Design review of a minibinder against the bacterial transcriptional regulator BlaI

Target sequence: MFSPLEAEVMRVIWRKGSATVREVWLALRDDGKRLAYTTVMTVMVRLHEKGLLRRVKEGKGYRYFPTQPHETLLRRFAMAVVDRLVAVFGEPAVSYLAEIVAERRRR

Starting binder, 64 residues: MKFTEVEKAIPSSWLEERLDEFEEAKKRGEGSREDRIILRAIVIGAKDILDMTEETYRSFLSKL

Structure prediction before any mutation:
């Protein structure tokens, strides 16, 4: 089960590349979320237990990293979309999309 | 290729942001035909991957 707070915490960490609990807590506070520090810590420990974050000791605490970088997830998503479009519309339609993307990049 | 519920959060958010940006550009007369075609293809292909409800699917398409 995925909570809105878990999504926000993951988004902060993906944006930063890595973060401590304090860095996430401050970023959420800057976004207008007034959460207890221990609430943020509990969520990050939970995400680590779920395999979505890895962590490394940094001083007296931990620095958390996504186990799958934001770009990797979007890349996996893009590949899945292409596979689905081929399944639904066939290779020729997907080839036209590739041409449109190439034309856009030349502009 | 399967995505967990947490893993779907990023592609879902990304897609919604891209569609909102396109809708705003369209209101300014700036929406490109190429972007609309690409975004429509992504929405169609992503429907089952992201487990969109029919309501969400129609909402996303309506922005194009």
């Amino acid at each position: 089960m995925f909570s809105p707070l878990e999504a926000e915490v993951m988004r902060v960490i993906w944006r930063k590349g890595s973060a401590t609990v304090r860095e996430v807590w401050l970023a959420l506070r800057d976004d207008g979320k007034r959460l207890a520090y221990t609430t943020v810590m509990t969520v990050m420990v939970r995400l680590h237990e779920k395999g979505l974050l890895r962590r490394v000791k940094e001083g007296k605490g931990y620095r958390y990293f996504p186990t799958q970088p934001h770009e990797t997830l979007l890349r996996r998503f893009a590949m899945a979309v292409v596979d689905r479009l081929v399944a639904v519309f066939g290779e020729p339609a997907v080839s036209y999309l590739a041409e449109i993307v190439a034309e856009r990049r030349r502009r | 290729m399967k995505f967990t519920e947490v893993e779907k959060a990023i592609p879902s958010s990304w897609l919604e942001e891209r569609l909102d940006e396109f809708e705003e550009a369209k209101k300014r007369g700036e929406g490109s035909r190429e972007d609309r075609i690409i975004l429509r293809a992504i929405v169609i292909g992503a429907k089952d991957i992201l487990d969109m409800t029919e309501e969400t699917y129609r909402s996303f398409l309506s922005k194009l």

The site is a mostly helical, hydrophobic surface bordered by arginines. The binder's opening loop and first helix lie against target W14, L73, R76 and F77, while its second helix runs from target F77 and V81 toward I100 and R104. All structures here are computed, and each outcome reflects a predicted interface, with no affinity measured. Every round mutates the parent, meaning the best binder so far.

Round 1 tries F3→Q + E34→R, and predicted binding is much weaker. In the parent, binder F3 rests against target R76, F77 and A80, and binder E34 pairs with target R107. The variant cannot be placed reliably, so the lost ring and reversed charge are only possible causes.

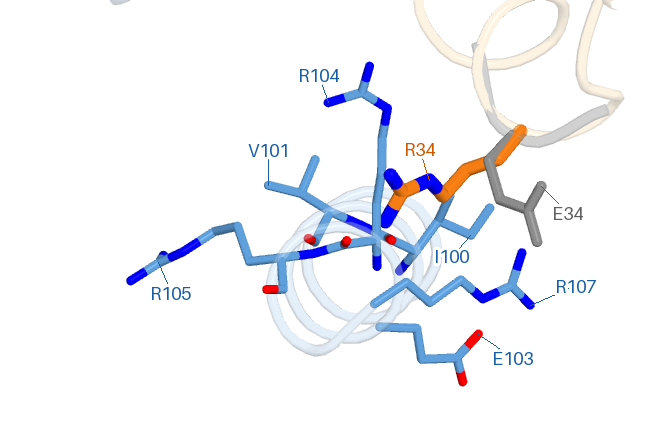
E34→R overlaid on the parent's pose near target I100, R104 and R107, with the old side chain gray, the new one orange and target residues blue. Throughout, dashed lines are the polar contacts of just the one model drawn; the description keeps to bonds found in a majority of the models.

Round 2, E34→D + G45→D + L50→F, also gives far weaker predicted binding and no dependable pose. Binder G45 sits near target V81, R84 and L85, where aspartate might bury a charge. The shorter acid at 34 or the bulkier residue beside target F77 could also contribute.

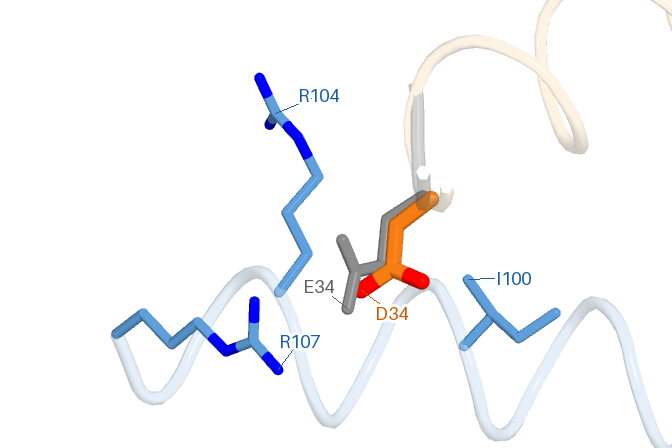
E34→D on the parent's pose, with target I100, R104 and R107.

With A41→S + D48→A + L50→A in round 3, predicted binding weakens sharply. In the parent these second-helix residues meet target L97, R84 and F77, respectively. The new placement is uncertain, but giving up a salt bridge along with hydrophobic surface is plausibly costly.

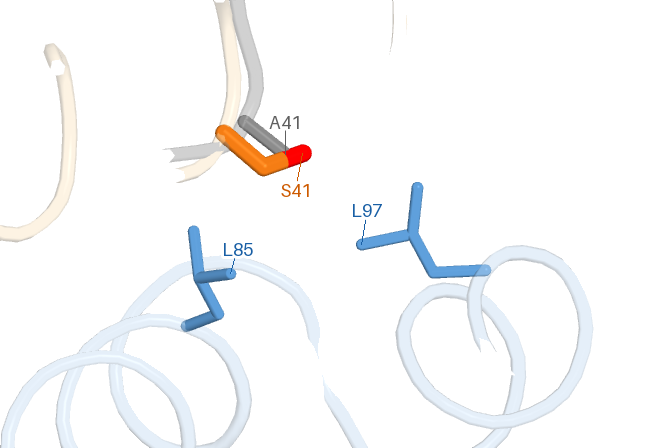
A41→S on the parent's pose, with target L85 and L97.

Round 4 combines E7→R + I42→R + G45→A and is predicted to bind far more weakly. Binder E7 originally hydrogen-bonds to target Q68 and pairs with target R76, while binder I42 touches target F77. Arginines seem ill suited to both settings, though no trustworthy pose confirms this.

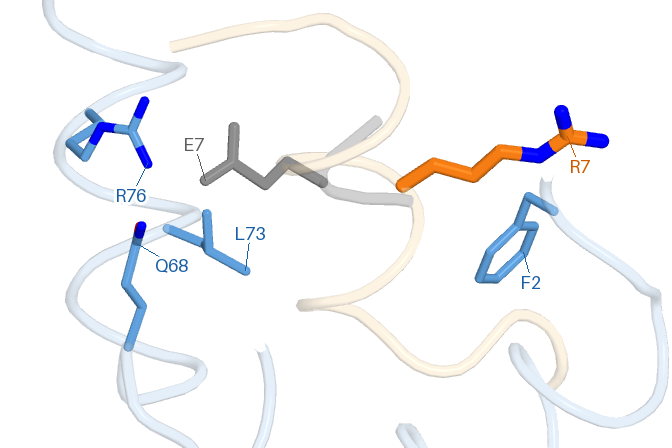
E7→R on the parent's pose, with target Q68, L73 and R76.

F3→M + E7→K, in round 5, leaves predicted binding much weaker and the pose unresolved. Lysine may repel target R76, and methionine may cover target F77 and A80 less well than a flat ring.

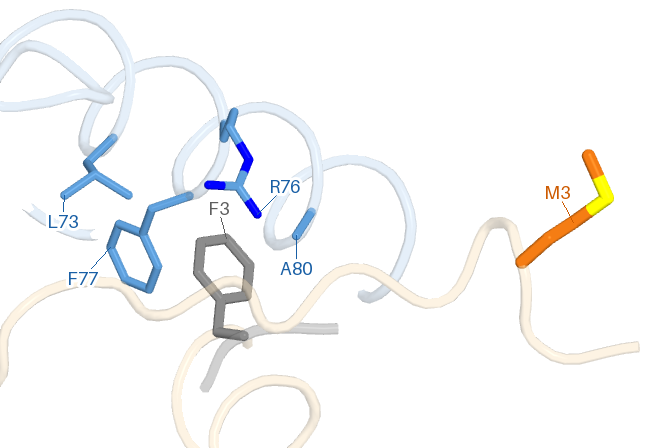
F3→M on the parent's pose, with target L73, R76, F77 and A80.

Round 6 makes K2→N, and predicted binding is essentially unchanged. A backbone hydrogen bond to target R76 gives way to a glancing contact, suggesting that the bond matters little. The parent keeps K2.

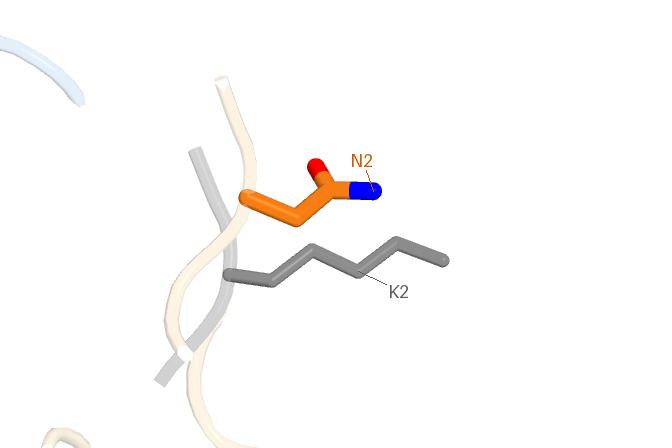
K2→N, with no target residue near enough to draw.

Round 7 brings F3→Y + I38→L + D48→N, with much weaker predicted binding. The mutations add a hydroxyl near target F77, reshape the side chain against target I100 and V101, and neutralize the partner of target R84. Their effects cannot be separated, and no reliable pose emerges.

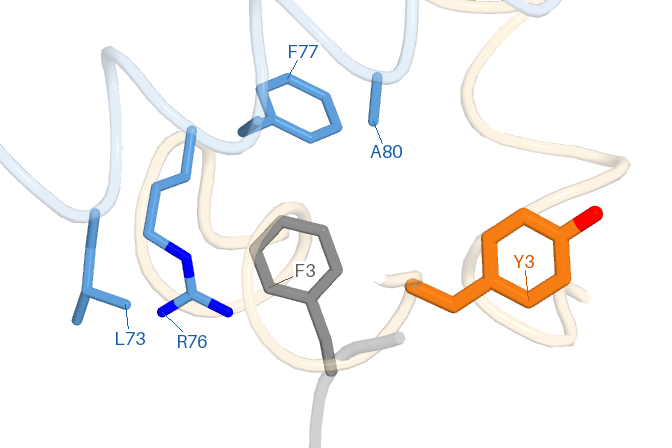
F3→Y on the parent's pose, with target L73, R76, F77 and A80.

In round 8, V6→A + E34→P makes predicted binding stronger. Binder A6 keeps the contact with target L52 and adds target K50. Binder P34 lies against target E103 and R104, replacing a contact with target I100 and the salt bridge to target R107. Proline often suits the start of a helix, which may help here, although either mutation could supply the gain. Both carry forward, despite lost contacts from binder I10, W14 and A41.

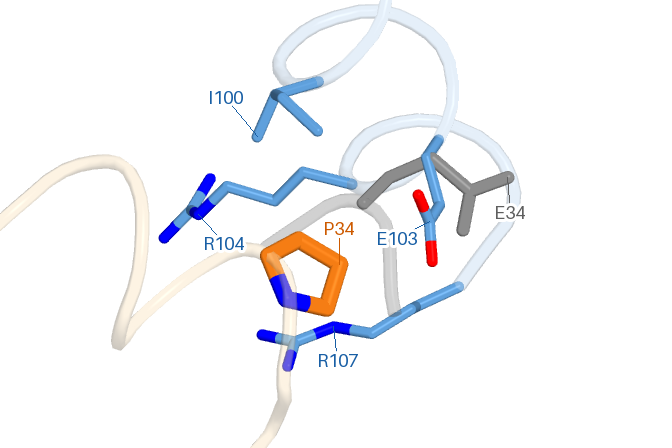
E34→P with target I100, E103, R104 and R107.

Round 9 introduces P11→L + S13→D + E17→R, and predicted binding is much stronger. Binder L11 reaches target L73 as well as F77. Where serine only grazed the surface, binder D13 meets target A7 and forms a salt bridge with target R11. Binder R17 loses the glutamate's bridge to that arginine and rests against it despite their like charges. Better packing and the relocated bridge probably outweigh the repulsion. All three mutations enter the parent.

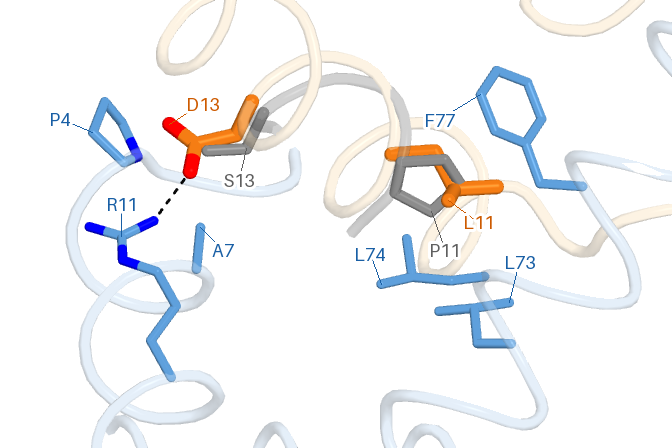
P11→L + S13→D with target A7, R11, L73 and F77.

After A6→L + E7→V + A41→L in round 10, predicted binding is far weaker. Binder V7 still touches target L73 but cannot make the polar bonds to target Q68 and R76. Binder L6 reaches target E6, and binder L41 meets target L85. Binder D13 also loses its bridge and approaches the like-charged target E8, which now pairs with binder R17. The new contacts apparently do not repay the losses.

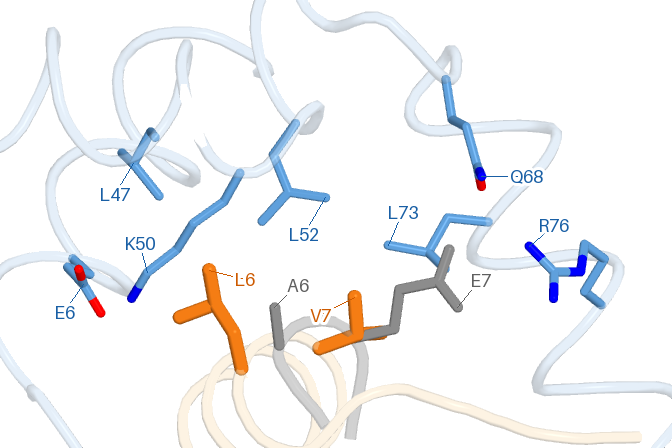
A6→L + E7→V with target E6, L52, Q68, L73 and R76.

Round 11 tests E7→M + A41→I, again with much weaker predicted binding. Methionine retains target L73 but forfeits the glutamate's polar bonds. Binder I41 meets target L85 while binder I37 and I44 lose target Y96 and F89, so the added bulk may disturb the second helix's seating.

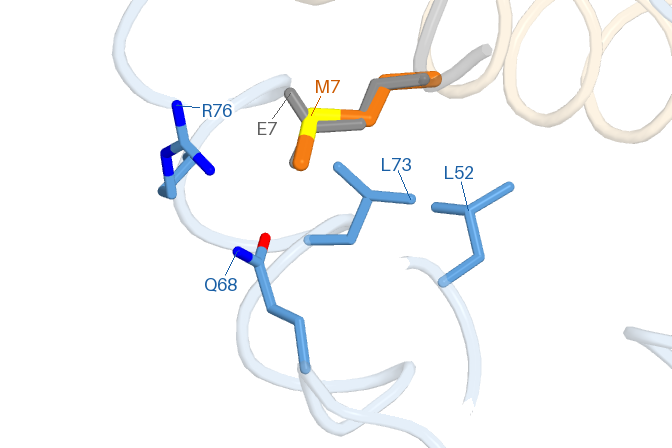
E7→M with target L52, Q68, L73 and R76.

D13→E alone, in round 12, weakens predicted binding greatly. The charge is the same, yet glutamate loses the salt bridge to target R11 and only brushes target P4 and A7. The shorter aspartate seems to put its carboxylate where this arginine can use it.

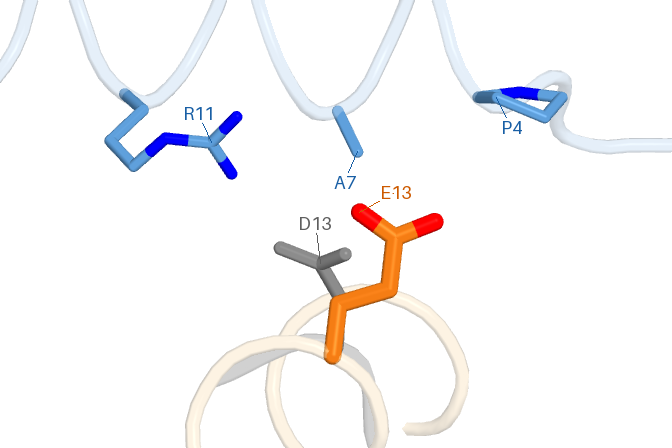
D13→E with target P4, A7 and R11.

Round 13 makes S12→A, and the design is predicted to bind more strongly. Neither residue holds a steady target contact, but binder W14 regains target F77 and binder A41 regains target L97. Alanine favors helices, so the benefit may come indirectly from a steadier first helix. This becomes the parent.

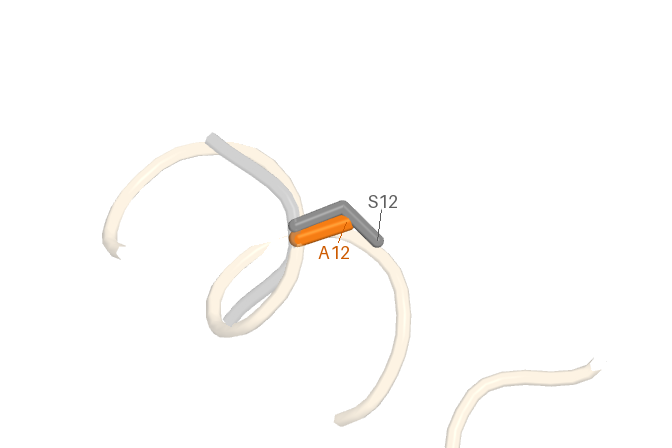
S12→A, with no target residue near enough to draw.

For A6→P + A9→L + I42→V in round 14, predicted binding is much weaker. Each mutated position keeps its target partners: K50 and L52, F2, and F77, respectively. However, binder I10 loses target A7 and binder W14 loses target F77. A subtle helix shift is possible, but the contacts do not fully explain so large a drop.

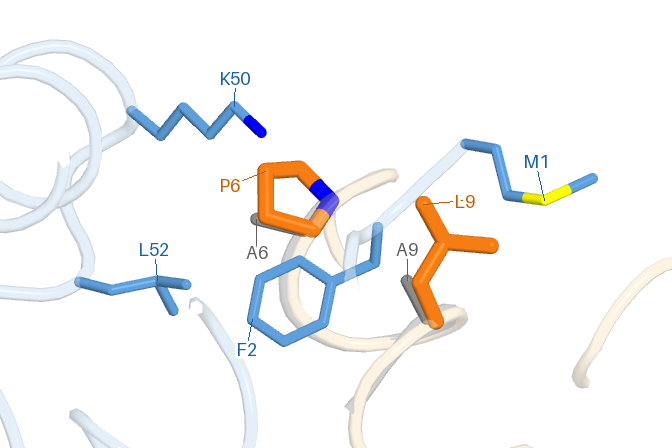
A6→P + A9→L with target F2, K50 and L52.

Round 15 isolates E7→M, and predicted binding is far weaker. Methionine lies against target L52 and L73, but the hydrogen bond to target Q68 and salt bridge to target R76 are gone. Hydrophobic contact appears unable to replace them, consistent with the earlier variants carrying arginine, lysine or valine here.

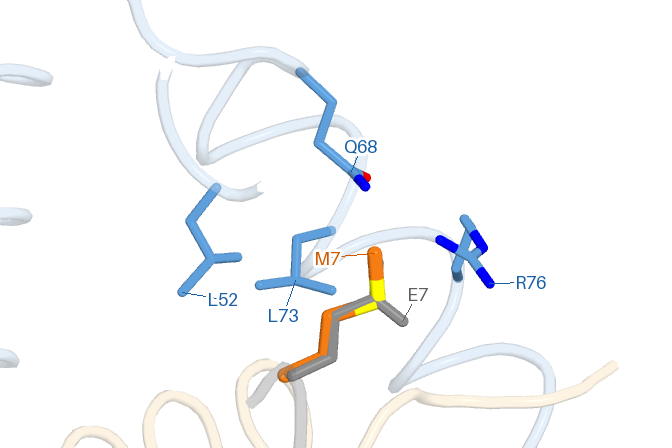
E7→M beside target L52, Q68, L73 and R76.

With S32→E in round 16, predicted binding stays about level. The loop serine only skims target R107, and glutamate finds no lasting partner, so a nearby opposite charge does not guarantee a salt bridge. The parent retains S32.

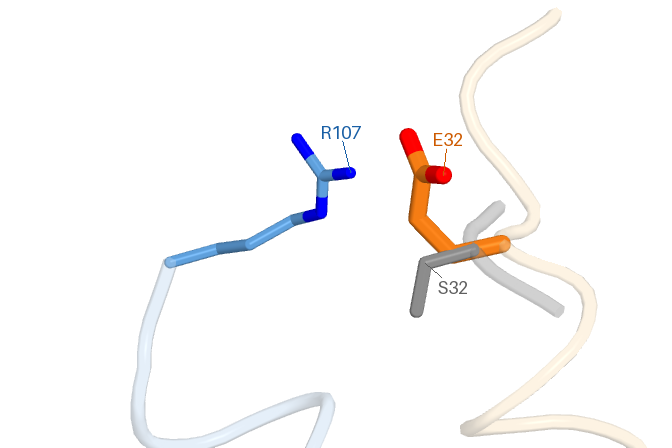
S32→E with target R107.

Round 17 pairs F3→M + I10→M and yields much weaker predicted binding. Binder M3 keeps target L73 and F77 but loses R76 and A80. Binder M10 keeps target W14 while trading target F2, A7 and M10 for G17 and P66. Binder E7 also loses its hydrogen bond. The first helix appears to shift, perhaps because flexible methionines locate it less precisely.

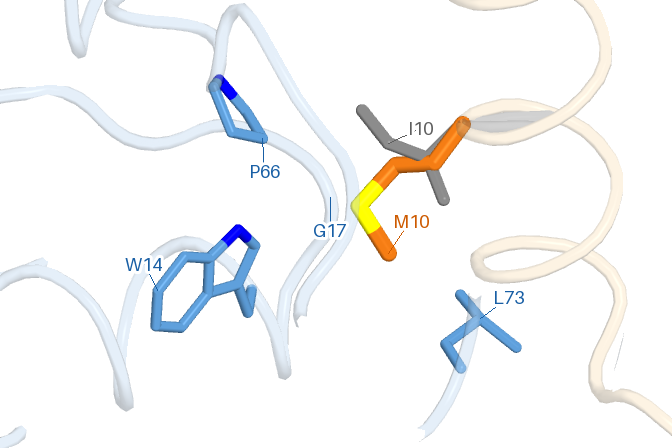
I10→M with the parent overlaid on the new pose, beside target W14, G17, P66 and L73.

In round 18, D35→W + L50→V makes predicted binding far weaker. Tryptophan lies against target R104 without the aspartate's salt bridge, and the shorter valine scarcely reaches target F77. Either loss could account for the result.

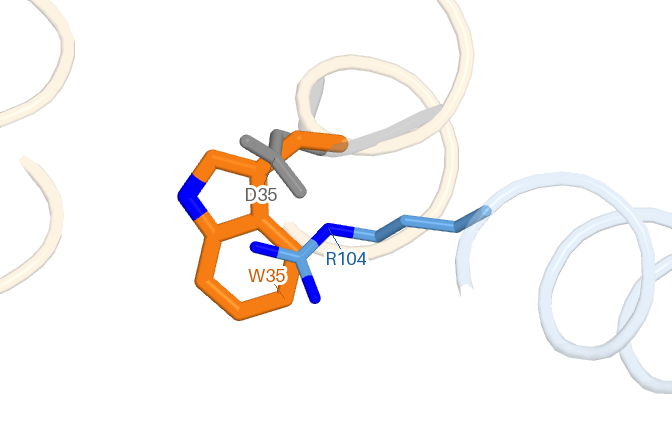
D35→W with target R104.

The best design comes from round 13 and carries V6→A + P11→L + S12→A + S13→D + E17→R + E34→P. Its interface is modelled with confidence, and its predicted binding is much stronger than the starting binder's.

Final sequence: MKFTEAEKAILADWLERRLDEFEEAKKRGEGSRPDRIILRAIVIGAKDILDMTEETYRSFLSKL

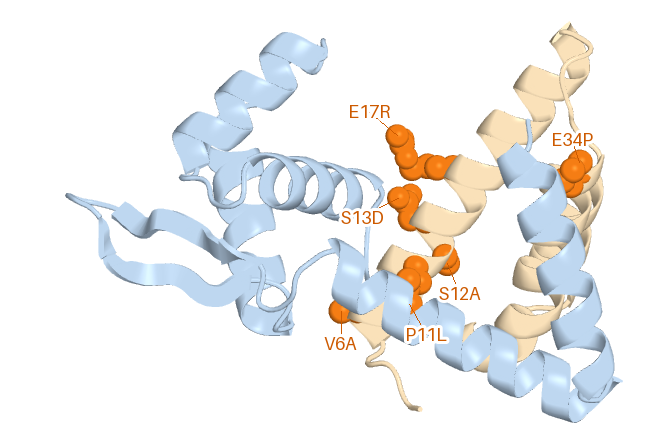
The final complex, with the target pale blue, the binder pale orange and side chains changed from the start as orange spheres.

The predictions favor a binder that surrounds target F77 with hydrophobic side chains, here binder F3, L11, W14, I42, A46, I49 and L50. On either side, binder I10 covers target F2, A7, M10 and W14, while binder I37 and I38 cover target I100. Acids should face the bordering arginines. Single mutations support glutamate at binder position 7, for target Q68 and R76, and aspartate at position 13, for target R11. Binder D35 and D48 pair with target R104 and R84, though they are tested only in combinations.

Alanine is favored over serine at binder position 12, and binder A6 and P34 are favored as a pair. Avoid removing the acid at 7 or lengthening the one at 13. More tentatively, since the evidence comes from combined mutations, the predictions disfavor replacing binder F3, I10 or L50, or enlarging binder A41 or G45.